Scientist: The target is the transcriptional regulator MraZ from Treponema denticola.

Target sequence: MTGEYKNTLDEKGRIMFPAKIRAELPDSNLVITRGVGNCLWIFTADKWKKFSDEIMKKTSLFKAQSLLVMRRLIAPAQEIEVDKNGRISIPQSLRECAGLEKDCIILGLGKCFELWDLKQYEKYLKESEPDFSEAAEALGEIGF

Starting minibinder: NSSSSSSAAERARRSSSSSRRLRIKITRLMMRLMDLADKLEEAGEGNSEEKKKLEKEIEEVLEELEELFEELSEIDPELAIEFRLYVILIVAV

Co-folded model of the target and the binder:
Amino acid sequence: MTGEYKNTLDEKGRIMFPAKIRAELPDSNLVITRGVGNCLWIFTADKWKKFSDEIMKKTSLFKAQSLLVMRRLIAPAQEIEVDKNGRISIPQSLRECAGLEKDCIILGLGKCFELWDLKQYEKYLKESEPDFSEAAEALGEIGF
Amino acid sequence: NSSSSSSAAERARRSSSSSRRLRIKITRLMMRLMDLADKLEEAGEGNSEEKKKLEKEIEEVLEELEELFEELSEIDPELAIEFRLYVILIVAV
């Protein structure tokens, strides 16, 4: 499932998980952890298992920093649940790591979801645009 | 802006075109990898010859990516880790 979905955190650190995404979930169980950069990654349980198993099999790709990957990505992972009102509660430690304040954006990447503070996501887009545009031109994406 | 960037700015300036070249190549290959992975998922059970071809193309892209990741790791090891994590996300999930 792909898409961009803006939402807000409530005072208890909960955010509405997009209804279109919720309709496609196999169940209410998710895993949330630190993503790459200043975001959080959210997986269904089966996709989290595939991802984490592959990391464990491929530790040699990370070489001397395999312990960093374990501590930053695997260890902080927490099970969360979509409640009956369609919200997920973001653990406080992860809200702090990602700098989530109030306005957030959820990105459906197909394989997982990213949760960003909206201001930080907009900053990331501005800073990354030159590299993306050049790579897209090299692939002929303008012609696609 | 932080003045701690004076030494980092010098190293970044000396390697900036190399790092940028690697980032662009890696991004291009990752976009192709995502396209191949999507096509593999769409191929379904009824087209095993197409699936085998797509799997071989994915392996070739992964081998090329690994060479670039090794090169990038000498310049920016943290960024190489980030790209490797995205590759795992694309191909293993």
């Amino acid at each position: 499932m792909t898409g961009e979905y803006k939402n807000t955190l409530d005072e208890k650190g909960r955010i509405m998980f997009p209804a279109k995404i919720r309709a496609e979930l196999p169940d209410s169980n998710l895993v949330i952890t630190r993503g790459v950069g200043n975001c959080l990654w959210i997986f269904t349980a089966d996709k989290w298992k595939k991802f984490s198993d592959e990391i464990m099999k491929k530790t040699s790709l990370f070489k001397a920093q395999s312990l960093l990957v374990m501590r930053r990505l695997i260890a902080p992972a927490q099970e969360i649940e979509v409640d009956k009102n369609g919200r997920i509660s973001i653990p406080q430690s992860l809200r702090e790591c990602a700098g989530l304040e109030k306005d957030c954006i959820i990105l459906g990447l197909g394989k997982c979801f990213e949760l960003w503070d909206l201001k930080q996501y907009e900053k990331y887009l501005k800073e990354s645009e030159p590299d993306f545009s050049e790579a897209a031109e090299a692939l002929g994406e303008i012609g696609f | 802006n932080s003045s701690s960037s004076s030494s980092a700015a010098e190293r970044a300036r000396r390697s900036s075109s190399s790092s940028r070249r690697l980032r662009i190549k890696i991004t291009r290959l990752m976009m192709r990898l995502m396209d191949l992975a999507d096509k593999l998922e769409e191929a379904g059970e009824g087209n095993s010859e197409e699936k085998k071809k797509l799997e071989k193309e994915i392996e070739e892209v992964l081998e090329e990516l690994e060479e670039l990741f090794e090169e990038l790791s000498e310049i920016d090891p943290e960024l190489a880790i980030e790209f490797r994590l995205y590759v795992i996300l694309i191909v293993a999930v």

All structures and effects of sequence changes here are computed predictions, not measurements.

The first step changes the binder's I to T at position 81, L to A at 89 and A to I at 92. Does the modelled complex tighten or loosen?

Colleague: It loosens greatly, leaving no reliable pose, so the starting design remains the parent. Binder L89 rested against target F43, F51, K111 and C112. Alanine probably leaves that patch unfilled, though the other changes may contribute.

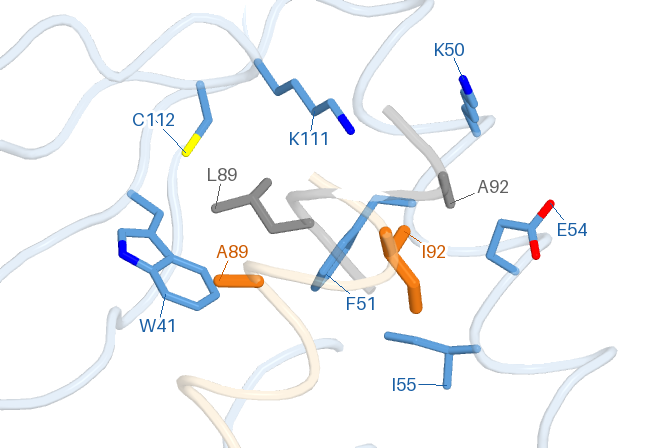
A to I at 92 and L to A at 89, with old side chains gray, new ones orange and target residues, including F51, E54 and C112, blue. Only one of the repeated predictions is pictured each time, with dashes for its possible hydrogen bonds; only those that persist from model to model count as bonds in the text.

Scientist: Is I to V at position 81, with L to K at 85, an upgrade?

Colleague: No, a large predicted downgrade, with no dependable placement. Binder L85 sat among target V36, I55, F62 and L73, where burying a charge is probably costly.

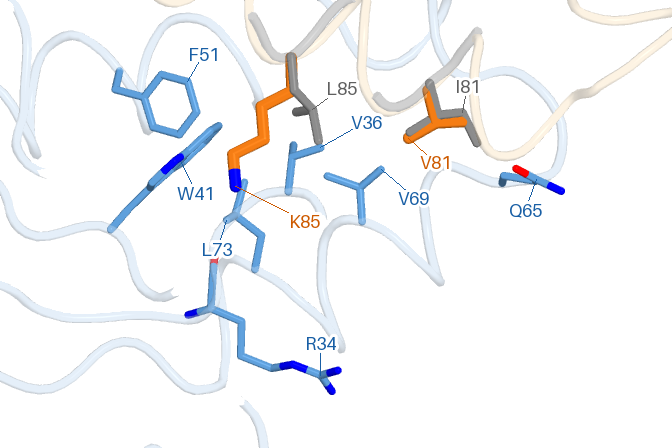
L to K at 85 and I to V at 81, overlaid on the parent's pose near target V36, Q65 and L73.

Scientist: Would E to H at position 70, I to M at 88 and A to S at 92 hurt binding?

Colleague: Yes, they're predicted to hurt. Binder M88 reaches target L61 and V69 but leaves E54, while S92 adds target F51 and H70 makes no lasting contact. Binder L85 and V93 lose contacts, so methionine may disturb the neighbouring fit.

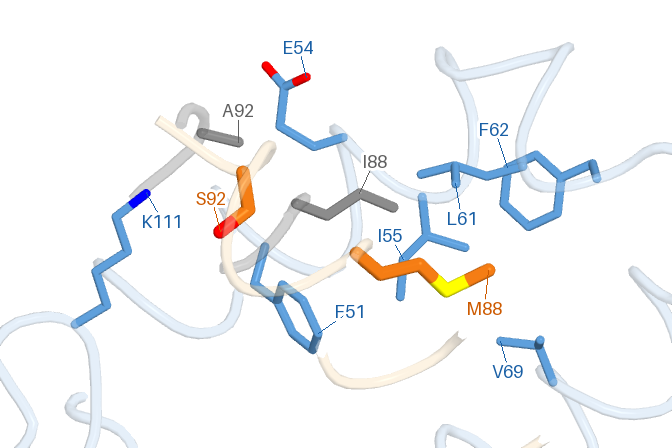
I to M at 88 and A to S at 92, near target F51, E54 and L61.

Scientist: Would I to V at position 81, Y to L at 86 and I to T at 88 tighten or loosen the grip?

Colleague: Neither, in the model, so the parent stays. Binder L86 retains target V36 and W41 without tyrosine's hydrogen bond to E114, and T88 loses target I55 and F62. A new hydrogen bond from binder R84 to target Q65 may compensate.

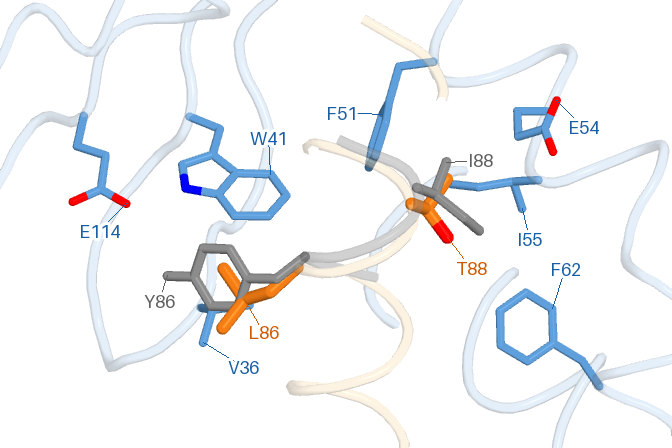
I to T at 88 and Y to L at 86, near target W41, F51 and E114.

Scientist: How does the modelled complex respond to R to Y at position 20, I to H at 24, M to L at 31 and E to L at 82?

Colleague: It loosens, and the pose shifts. The binder's first helix loses R20's salt bridge to target E134, along with the packing of I24 and M31 around target A135. Binder L82 still meets target V36, so the first helix seems the likelier cause.

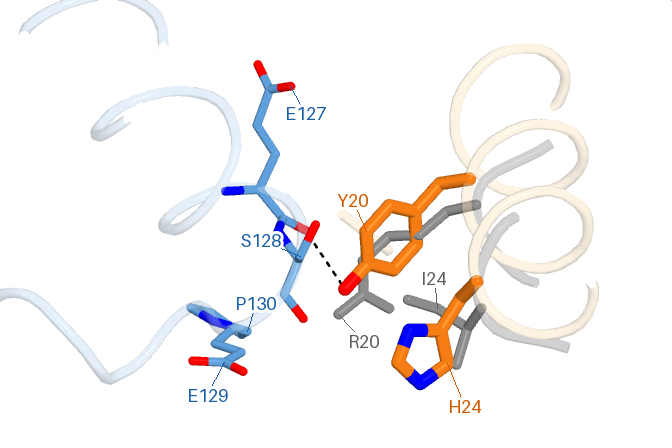
I to H at 24 and R to Y at 20, with the parent overlaid on the new pose near target E127 to P130.

Scientist: Are R to N at position 23, E to F at 82 and L to V at 85 an upgrade?

Colleague: No, a predicted downgrade. Binder R23's salt bridge to target D131 disappears, and the shorter V85 trades target V36, I55 and F62 for W41, F51 and V69. Either could matter.

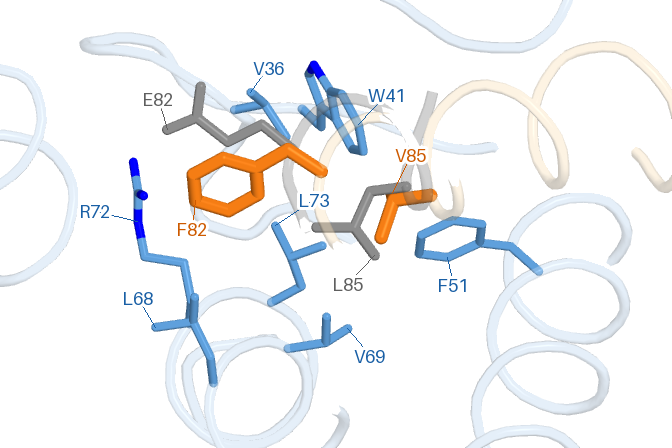
L to V at 85 and E to F at 82, near target V36, W41 and L73.

Scientist: Would R to M at position 28, L to Y at 85 and V to Q at 93 hurt how the binder sticks?

Colleague: Yes, they're predicted to hurt badly, and no trustworthy pose emerges. Tyrosine may be too bulky and polar for the hydrophobic pocket that held binder L85, although its effect isn't isolated.

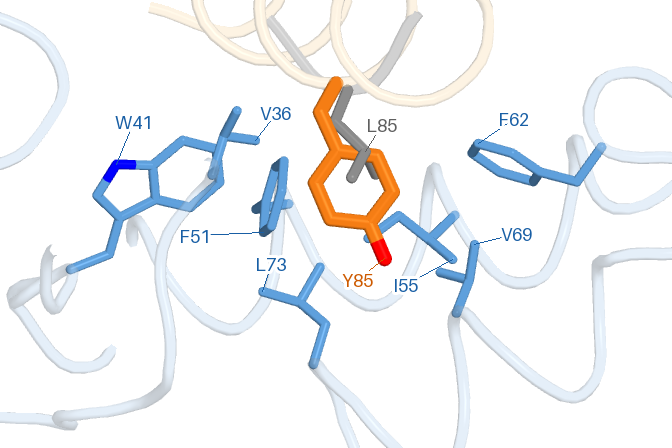
L to Y at 85, overlaid on the parent's pose among target V36, F62 and L73.

Scientist: Would L to I at position 85 and V to T at 91 tighten or loosen the grip?

Colleague: Tighten it, the model says, and this becomes the parent. Binder I85 gives up target I55 but adds W41 and F51, keeping V36, F62 and L73. Binder position 91 has no consistent contact either way, suggesting that isoleucine's branching suits the pocket.

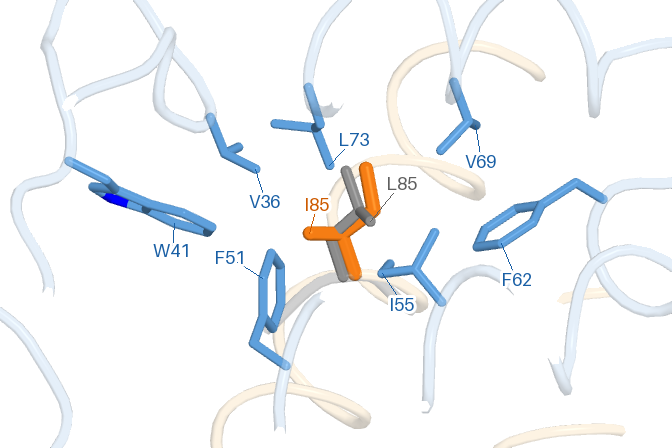
L to I at 85, among target W41, F51 and F62.

Scientist: Do S to R at position 18, D to A at 35 and A to F at 92 tighten or loosen the modelled complex?

Colleague: They tighten it, and all carry forward. Binder A92 touched only target E54; F92 also meets K47, K50, F51 and K111, with a backbone hydrogen bond to K111. The ring probably benefits from covering the aromatic neighbour and the lysines' hydrocarbon stems. Binder positions 18 and 35 remain off the interface.

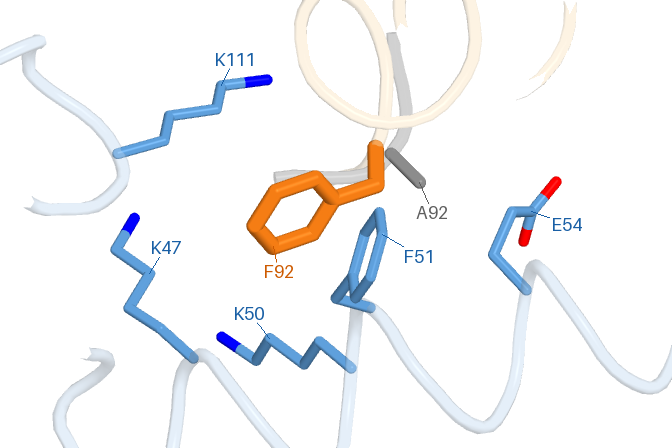
A to F at 92, beside target K47, K50, F51 and K111.

Scientist: Are I to L at position 24, R to V at 32 and F to G at 92 an upgrade?

Colleague: No, a computed downgrade. Binder G92 only grazes target K50 and E54. Losing the ring probably outweighs the new packing of binder L24 against target A135 and V32 against target F144.

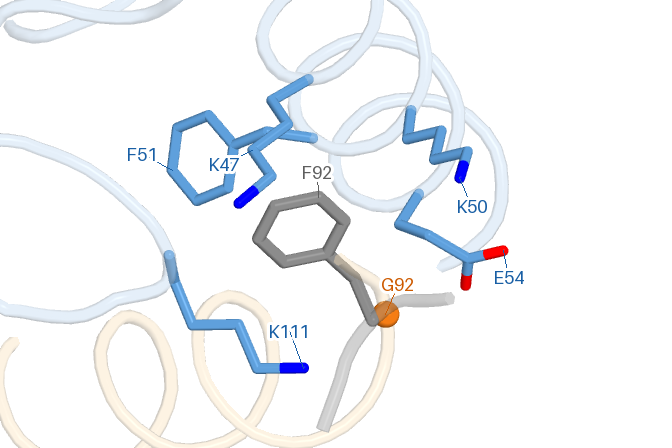
F to G at 92, near target K50, F51 and E54.

Scientist: Would E to S at position 66, P to N at 77, E to A at 82 and L to M at 89 hurt?

Colleague: Yes, predicted binding suffers greatly. Binder A82 nearly loses target V36, and the first helix sheds contacts. Yet binder M89 keeps leucine's partners, and both it and N77 gain hydrogen bonds, so the contacts don't explain such a large drop.

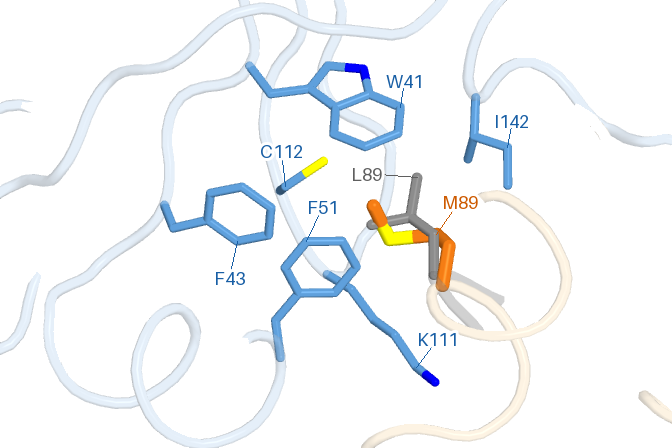
L to M at 89, among target W41, F43, F51 and C112.

Scientist: What happens to the grip with R to H at position 20, E to K at 66, E to T at 82 and I to A at 85?

Colleague: It's expected to loosen sharply. Binder A85 keeps only target W41, losing V36, F62, V69 and L73, which probably leaves a cavity. Binder H20 also offers target E134 a hydrogen bond in place of a salt bridge.

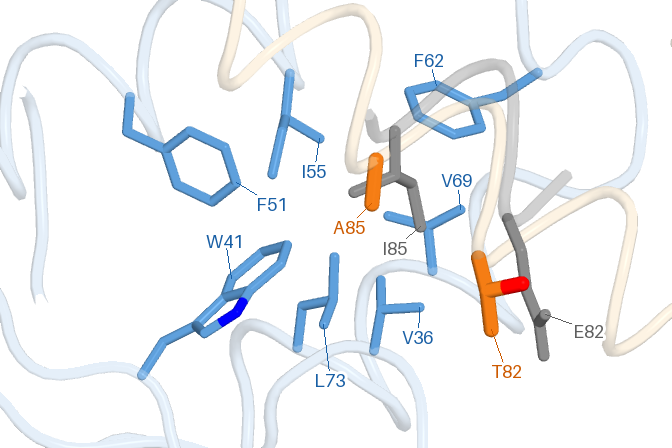
I to A at 85 and E to T at 82, near target V36, W41 and F62.

Scientist: In the model, do R to N at position 20, R to D at 23 and I to W at 24 tighten or loosen the complex?

Colleague: They loosen it. All three positions disengage, breaking the salt bridges to target D131 and E134. That acidic patch may also repel the new aspartate.

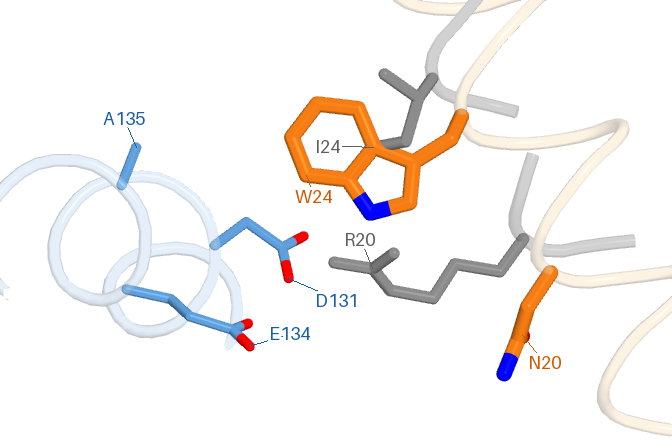
I to W at 24 and R to N at 20, near target D131, E134 and A135.

Scientist: Is N to D at position 47, with V to D at 93, an upgrade?

Colleague: More of a predicted sidegrade, so neither is kept. Binder position 47 stays off the interface, and 93 only brushes target lysines before and after.

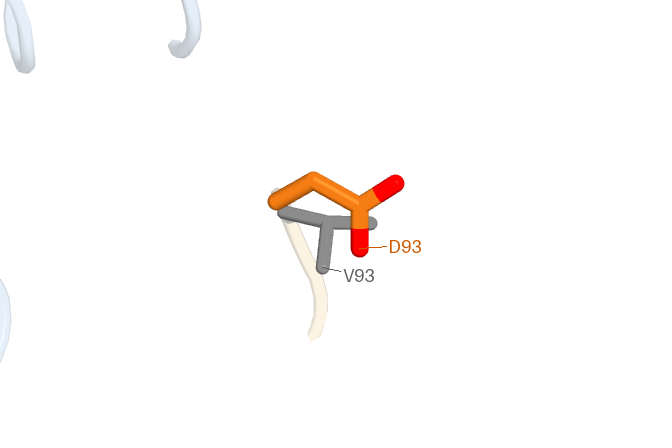
V to D at 93, with no target residue near enough to draw.

Scientist: Would R to E at position 28 and I to D at 88 hurt binding?

Colleague: Yes, they're predicted to. Binder E28 keeps arginine's partners. Binder D88 gains a salt bridge to target K58 but loses F51 and E54, suggesting that a charge pair cannot replace the packing there.

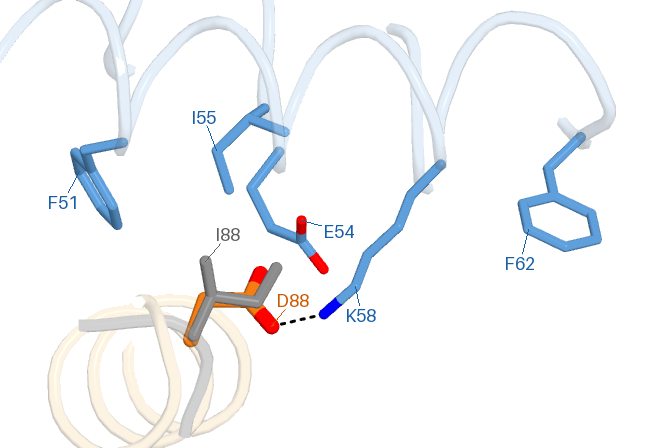
I to D at 88, near target F51, I55 and K58.

Scientist: Would R to A at position 28, I to A at 81, Y to L at 86 and V to D at 93 tighten or loosen the grip?

Colleague: Tighten it, by prediction, and all are kept. Binder A28 retains only target A135, A81 and L86 keep their partners, and D93 stays peripheral. Binder P77, E78 and R84 now settle against target Q65, L68 and F62, respectively. Smaller side chains may allow closer seating, but no single change can take the credit.

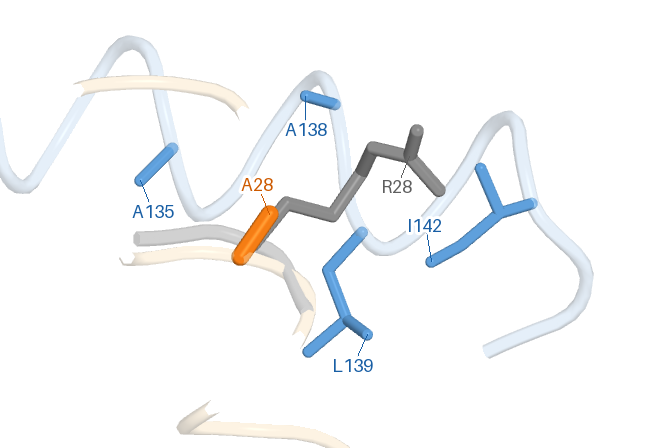
R to A at 28, near target A135, A138 and L139.

Scientist: Which design is best overall?

Colleague: That one, with far better predicted binding than the start: NSSSSSSAAERARRSSSRSRRLRIKITALMMRLMALADKLEEAGEGNSEEKKKLEKEIEEVLEELEELFEELSEIDPELAAEFRILVILITFD

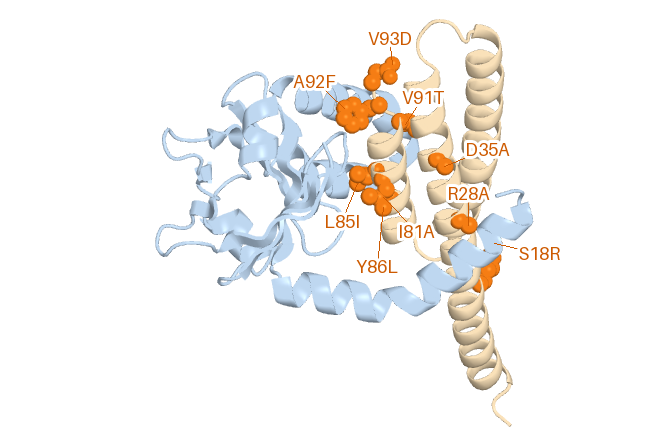
The final complex, with the target pale blue, the binder pale orange and side chains that differ from the start as orange spheres.

Scientist: What does this target want from a binder?

Colleague: The predictions favor a well-fitted hydrophobic face on the binder's third helix: I85 in the pocket around target W41, F62 and L73, I88 against target F51 and I55, and L89 against target F43 and C112. They also favor an aromatic ring at binder 92, and accept smaller residues at 28, 81 and 86. On the first helix, they favor positive R20 and R23 opposite target D131 and E134, with nonpolar I24 and M31 around target A135.

They disfavor charged, oversized or undersized residues at binder 85, aspartate at 88, replacing L89, removing the ring at 92 and breaking the first helix's salt bridges. Because the changes come in groups, each preference remains an inference.